A nanobody against a Chloroflexota metallopeptidase family protein

Target sequence: MPLRLDRDEFEKMVSLALDELPDWVREHMNNVAVTLALWPSREQLDSVGARHRGSLLGLYEGIPLTRRGRGYYLTPPDRITLFQRPLERHAGSRSHLVELIRDTIVHEVAHHFGLSDDHLRELNR

Starting nanobody: DVQLVESGGGLVHPGGSLRLSCAASGRTSSIVQMGWFRQAPGKDREFVAAIIWLSDKTYYADSVQGRFTISRDNDKNSVYLQMNSLKPEDTAVYYCAALGRLPGSGAFEVEEYWGRGTQVTVSS

Structure prediction before any mutation:
């Protein structure tokens, strides 16, 4: 049976995953917010050409810093959205879910900052 | 695409041991985790064990914790399931599964790959 957590339980798993992020990931997340959704929206699926909503575990959404007046407004953070039902579908236990969430965040950060899969394996070992 | 081939199933008495193997081939650089599921007749497929490719961390269903061990070969894209202290309740078809990452900017999209399964029967 796939996991089916209520929102509060899922938030606890996300919090545990965030506490276990490697230092290099934390250093890249100074202006990155983590948001939660139950499922990806159609718009999110279309934006990345995803085949099925159950297959998209996370999505990094960044708005390029545009030329804005300095000192008069906050720079909006990039965000990583974690999709609860897809993540639960691919995890077999609560502890497995925590690691899958952690792995999703690590991959999103690494990919956004241009780290290769080989480089990622080296850094995350 | 990733192809998965299981081996090692069979018939064993209660208390016995079996070792399942699963070899992955094809687009193996995309693998993010591999694991084992099982399905007994008339029951839903259930999770058995997983290993995370990046961290080598392992996870087990409660029903097999302490009896089963998942491992991988560092030089190959293969995983193993060592099953000890087998019980009649462990009788099932065991499926190897892999989760592979699809290429894509800014997305963590995955695809599931499954083997054909191997029968494990625990009977006196």
């Amino acid at each position: 049976m796939p996991l089916r957590l209520d929102r509060d339980e899922f938030e606890k798993m996300v919090s545990l995953a965030l506490d276990e992020l490697p230092d290099w990931v934390r250093e890249h997340m100074n202006n990155v917010a983590v948001t939660l959704a139950l499922w990806p929206s159609r718009e999110q699926l279309d934006s990345v050409g995803a085949r099925h909503r159950g297959s998209l575990l996370g999505l990094y959404e960044g708005i390029p810093l545009t030329r804005r007046g300095r000192g008069y407004y906050l720079t909006p953070p990039d965000r990583i959205t974690l999709f609860q039902r897809p993540l639960e579908r691919h995890a077999g236990s609560r502890s497995h879910l925590v690691e899958l969430i952690r792995d999703t965040i690590v991959h999103e950060v690494a990919h956004h900052f241009g780290l290769s899969d080989d480089h990622l394996r080296e850094l995350n070992r | 695409d990733v192809q998965l081939v299981e081996s090692g199933g069979g018939l064993v008495h209660p208390g016995g041991s079996l070792r399942l193997s699963c070899a992955a081939s094809g687009r193996t650089s995309s693998i993010v985790q591999m694991g084992w599921f099982r399905q007994a007749p008339g029951k839903d497929r259930e999770f058995v064990a997983a290993i995370i490719w990046l961290s080598d961390k392992t996870y087990y269903a409660d029903s097999v914790q302490g009896r089963f061990t998942i491992s991988r070969d560092n030089d190959k894209n293969s995983v193993y399931l060592q099953m000890n202290s087998l019980k009649p309740e462990d009788t099932a078809v065991y499926y190897c599964a892999a989760l592979g990452r699809l290429p894509g900017s800014g997305a963590f999209e995955v695809e599931e790959y499954w083997g054909r399964g191997t029968q494990v029967t625990v009977s006196s």

Numbering is sequential along each chain, not an antibody scheme. The nanobody's CDR3 runs along the target's L57–Y60 strand and reaches H107 and E108, while CDR2 lies against the helix bearing target H96 and E99. All structures and outcomes here are computed predictions, plausible but untested by experiment. Each design is compared with the template, the best sequence so far.

1. Q33L/F108R ranks far worse than the starting template. In CDR1, Q33 hydrogen-bonds to target H90 and H96, which leucine's side chain cannot do. In CDR3, F108 packs against target L57, G58, T104, H107 and E108, and arginine would bring a charge into that close fit. The model cannot place this variant reliably, so either mutation could be responsible.

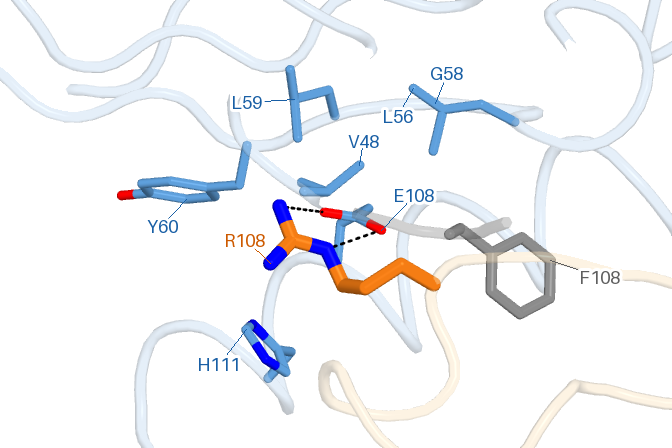
F108R near target G58, Y60 and E108, with the old side chain gray, the new one orange and target residues blue. These views use one predicted model apiece and draw its polar contacts as dashes; the discussion ignores those that don't recur across predictions.

2. I52N/E109M is predicted to be harmful. In CDR2, N52 still lies against target E99 and adds hydrogen bonds to it and D103. In CDR3, M109 keeps target A50 but trades S55 for V48 and L56. Its neighbor F108 stops packing on target G58 and E108, a disturbance that may outweigh the new bonds.

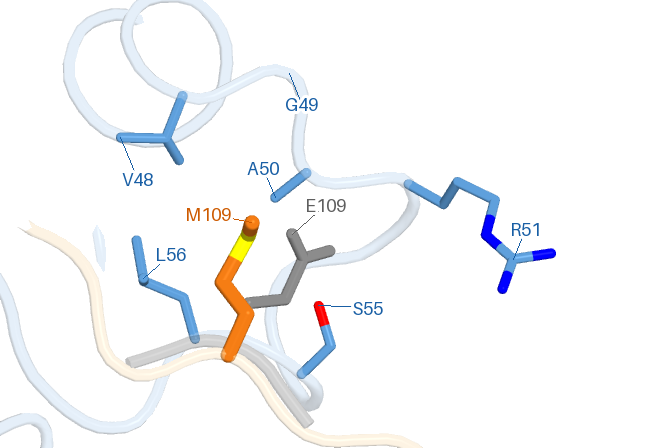
E109M beside target V48, A50, S55 and L56.

3. E111D/E112L, late in CDR3, also ranks worse. D111 gains a salt bridge to target R51, but L112 gives up the glutamate's hydrogen bond to target H90 and hardly reaches the ring. The nanobody's V110 loses that histidine too, suggesting that the hold on H90 is worth more than the new ion pair.

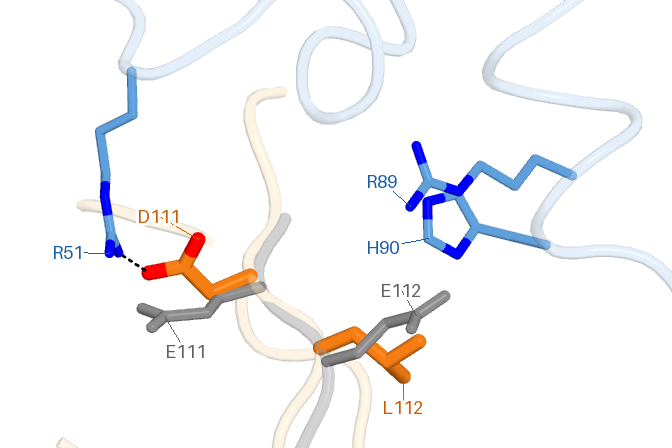
E111D and E112L with target R51, R89 and H90.

4. I52T/S105R ranks better and becomes the template. T52 packs on target E99 as isoleucine did, and R105 in CDR3 finds no lasting partner. The gains lie elsewhere in CDR2, where L54 adds target D103 and V106, and K57 forms a salt bridge with target E20. The smaller threonine may let the loop settle, though neither mutation is tested alone.

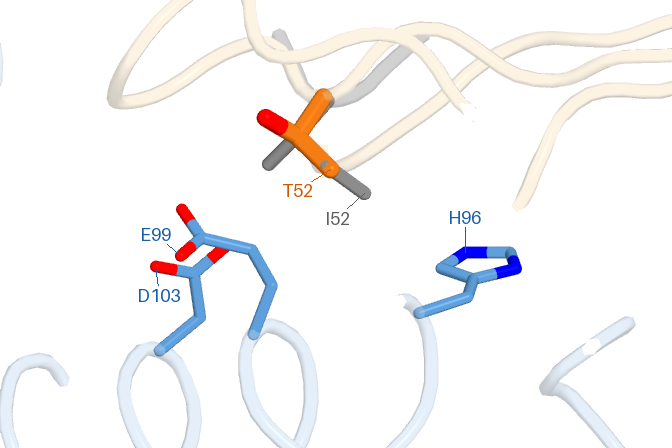
I52T near target H96, E99 and D103.

5. With S30T/S55L, the design ranks far worse. Position 30 in CDR1 has little contact before or after. In CDR2, leucine replaces the serine's hydrogen bond to target E99 with packing on N124. The adjacent L54 loses target D103 and N124, and Q33 loses its bond to the target's H90 backbone, so the extra bulk may be displacing CDR2.

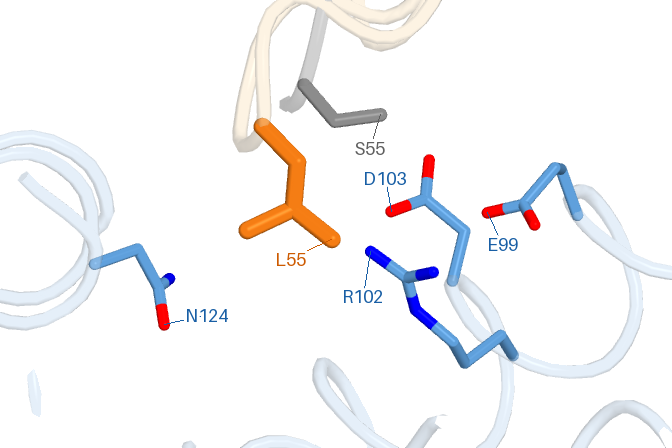
S55L among target E99, R102, D103 and N124.

6. T52M/Y59T is predicted to be helpful and is carried forward. M52 stays on target E99, while T59, also in CDR2, keeps target S95 and H96 but falls short of E99. The nanobody's F47 now packs on target S93 and H96, and its A50 on H96. Removing the ring perhaps lets these surfaces approach, offsetting hydrogen bonds lost by nanobody Q33, S55 and E109.

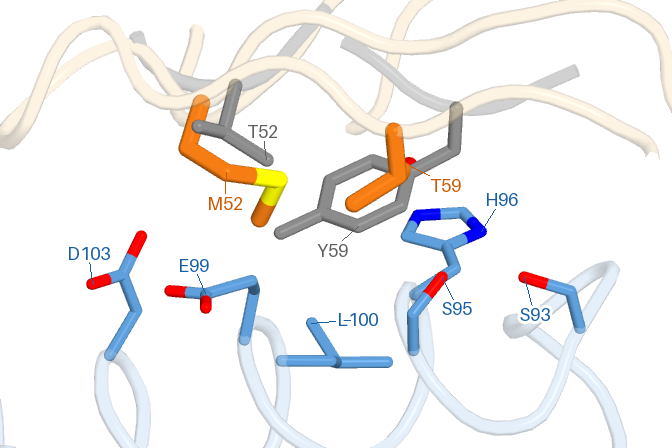
T52M and Y59T along target S95, H96, E99 and L100.

7. W53E/T59S is predicted to be harmless, ranking about level with the template, which is kept. In CDR2, E53 forms a salt bridge with target R121, which tryptophan only grazed. S59 gives up packing on target S95 but hydrogen-bonds to the H96 backbone. The effects may cancel, or both may be small.

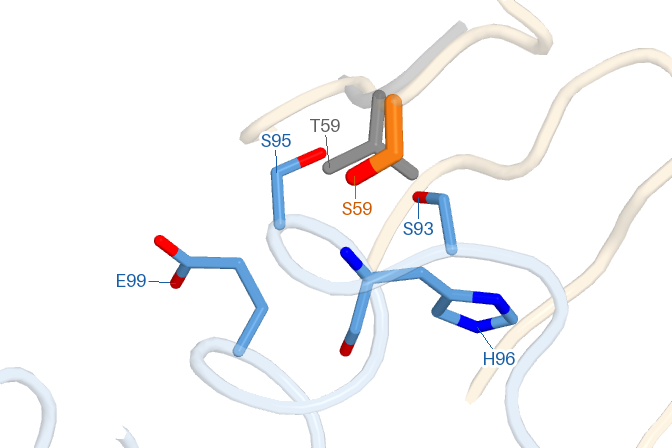
T59S next to target S95 and H96.

8. S55G/F108G ranks worse. The nanobody's S55 has little contact in this template, so the visible damage is mostly in CDR3. G108 keeps backbone bonds to target L57 and E108 but loses the one to G58, along with all the ring's packing. Nearby G106 and A107 let go of target Y60 and V48, suggesting that the side chain at 108 steadies the whole stretch.

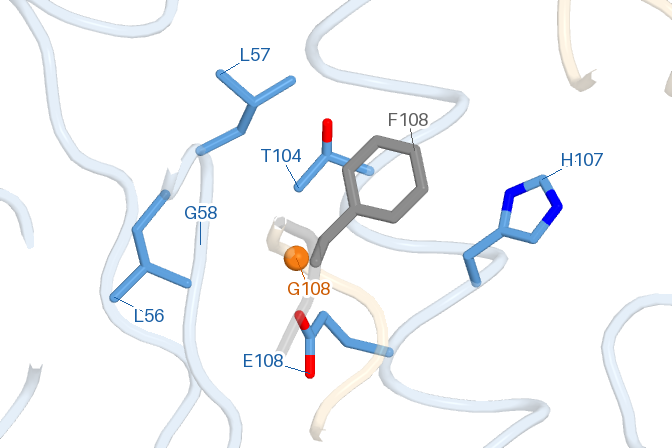
F108G facing target L57, G58, T104, H107 and E108.

9. The CDR3 pair V110P/E112V ranks far worse. V110 makes a backbone hydrogen bond with target S55 and packs on L57 and H90, while E112 hydrogen-bonds to H90. Proline lacks a backbone NH and valine lacks a polar side chain, so both bonds are at risk. No dependable pose emerges to check this.

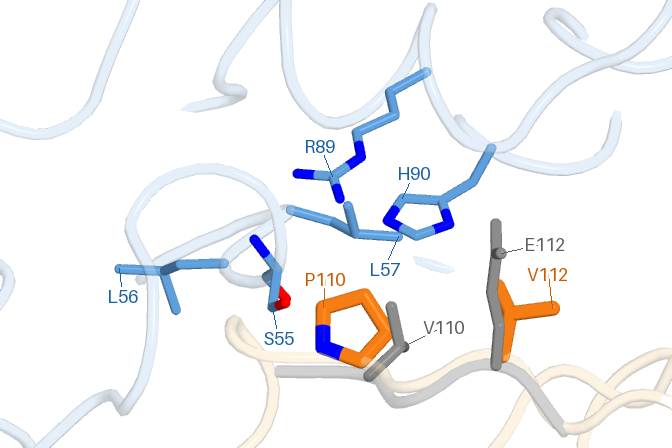
V110P and E112V, overlaid on the earlier design's pose, near target S55, L57 and H90.

10. K57W/E109N is predicted to be harmful. Tryptophan spreads over target S95, H96 and E99 but forfeits the lysine's salt bridges to E20 and E99, and nanobody F47 and A50 lose H96. N109 hydrogen-bonds to target S55 in place of the R51 backbone. Losing a positive charge beside two acids is a plausible cost.

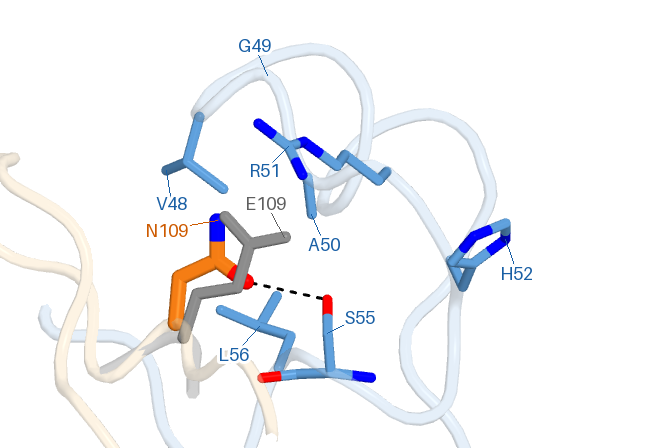
E109N beside target A50, R51 and S55.

11. L99T/V110M ranks far worse. At the base of CDR3, T99 still touches target H90. M110 keeps its backbone bond to target S55 and its packing on L57, but leaves H90. Nanobody E112 and G106 also lose their bonds to target H90 and Y60, so the loop appears to loosen at separate points.

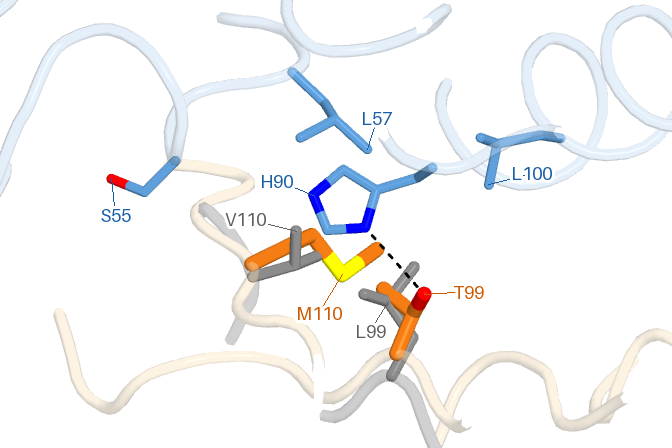
L99T and V110M around target S55, L57 and H90.

12. V32L/K57G is predicted to be very harmful. In CDR1, V32 only brushes target D103 and H107, and leucine makes no stable contact. G57 loses the packing on target E99 and the salt bridges to E20 and E99. This echoes design 10 and points to the lysine, although L32 could also disturb its own loop.

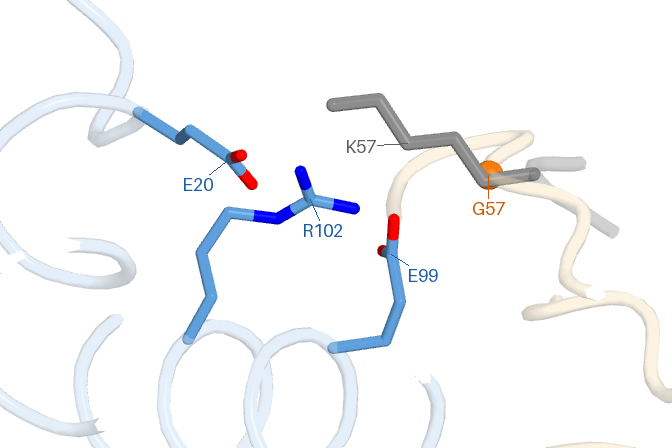
K57G near target E20, E99 and R102.

13. D56Y/F108L ranks worse. Position 56 in CDR2 has no persistent contact as either residue. L108 preserves the backbone bonds and still packs on target L57 and T104, but no longer on G58, H107 or E108. A hydrophobic side chain alone seems insufficient here.

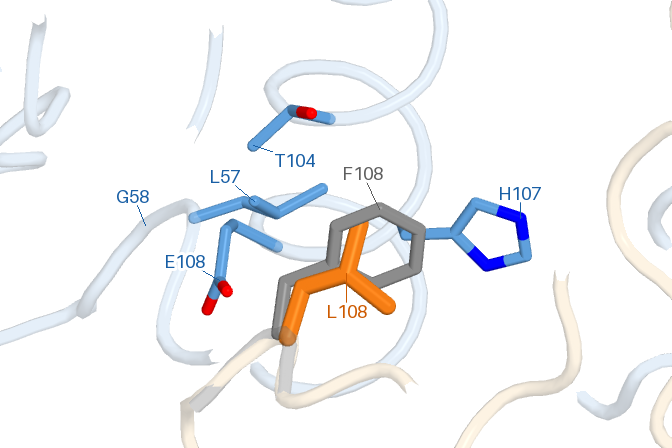
F108L with target L57, T104, H107 and E108.

14. T59Y/F108I ranks better and is the new template. The restored tyrosine reaches target E99 again, nanobody Q33 and S55 regain their bonds to target H90 and E99, and M52 adds target D103. Some packing by nanobody F47, A50 and V110 is lost. Unlike leucine, I108 retains packing on target H107 and E108, perhaps because its branched shape fits better. The credit cannot be divided between the mutations.

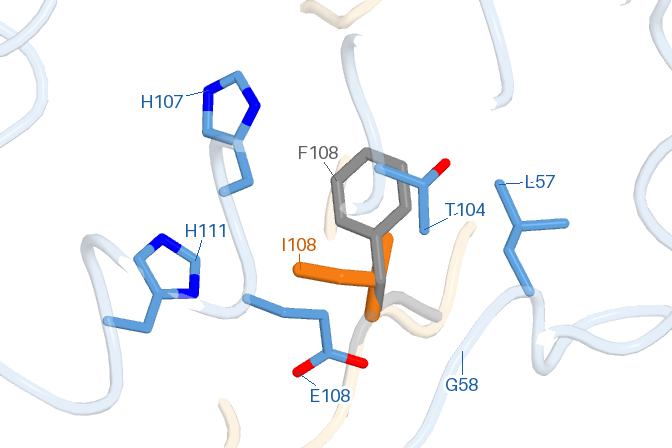
F108I among target L57, T104, H107 and E108.

15. L54Y/I108V is predicted to be harmful. In CDR2, Y54 keeps target H107, L120 and R121 but loses N124. V108, one carbon shorter than isoleucine, still pairs with the target strand but no longer packs on H107. Glycine and leucine miss that histidine too, which suggests the contact matters.

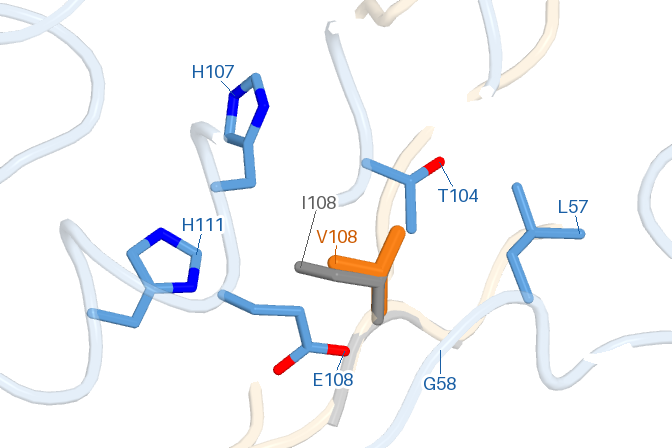
I108V beside target L57, T104 and H107.

16. M52G/Y59L ranks far worse. L59 covers the same target residues as tyrosine, S95, H96 and E99, whereas G52 abandons the methionine's packing on E99, L100 and D103. Nanobody Q33 and S55 lose their bonds to target H90 and E99. The gap left at 52 is the likelier cause.

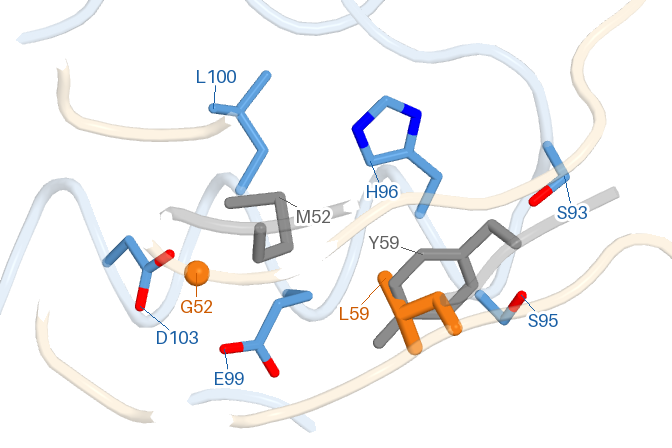
M52G and Y59L against target H96, E99, L100 and D103.

The best overall is design 14, which carries I52M/S105R/F108I relative to the start. It ranks far better than the starting nanobody, and its interface is predicted with confidence.

Final sequence: DVQLVESGGGLVHPGGSLRLSCAASGRTSSIVQMGWFRQAPGKDREFVAAIMWLSDKTYYADSVQGRFTISRDNDKNSVYLQMNSLKPEDTAVYYCAALGRLPGRGAIEVEEYWGRGTQVTVSS

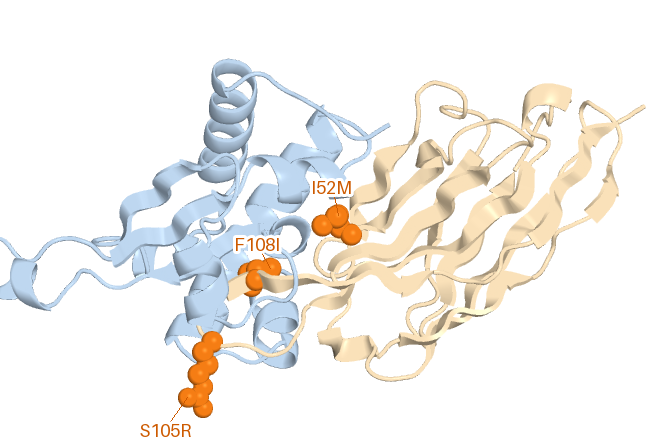
The final complex, with the target pale blue, the nanobody pale orange and side chains that differ from the start as orange spheres.

Mutations always come in pairs here, so single-position preferences are inferences. In CDR3, the predictions favor backbone pairing of nanobody G106, I108 and V110 with target Y60, L57/G58 and S55. Position 108 wants a hydrophobic side chain that reaches target H107, as isoleucine and phenylalanine do. Around target H90, they favor keeping nanobody L99 and V110, with Q33 and E112 supplying hydrogen bonds.

In CDR2, they favor surrounding target E99 with a packing side chain such as methionine at 52, a small serine at 55, a positive lysine at 57 and tyrosine at the fairly tolerant 59. Leucine at 54 suits the target's H107, L120 and R121 surface.

The changes to avoid are glycine at 52, 57 or 108, arginine at 108, added bulk at 55, proline or methionine at 110, and a nonpolar residue at 112. A new salt bridge or hydrogen bond does not reliably improve a design when these central contacts are lost.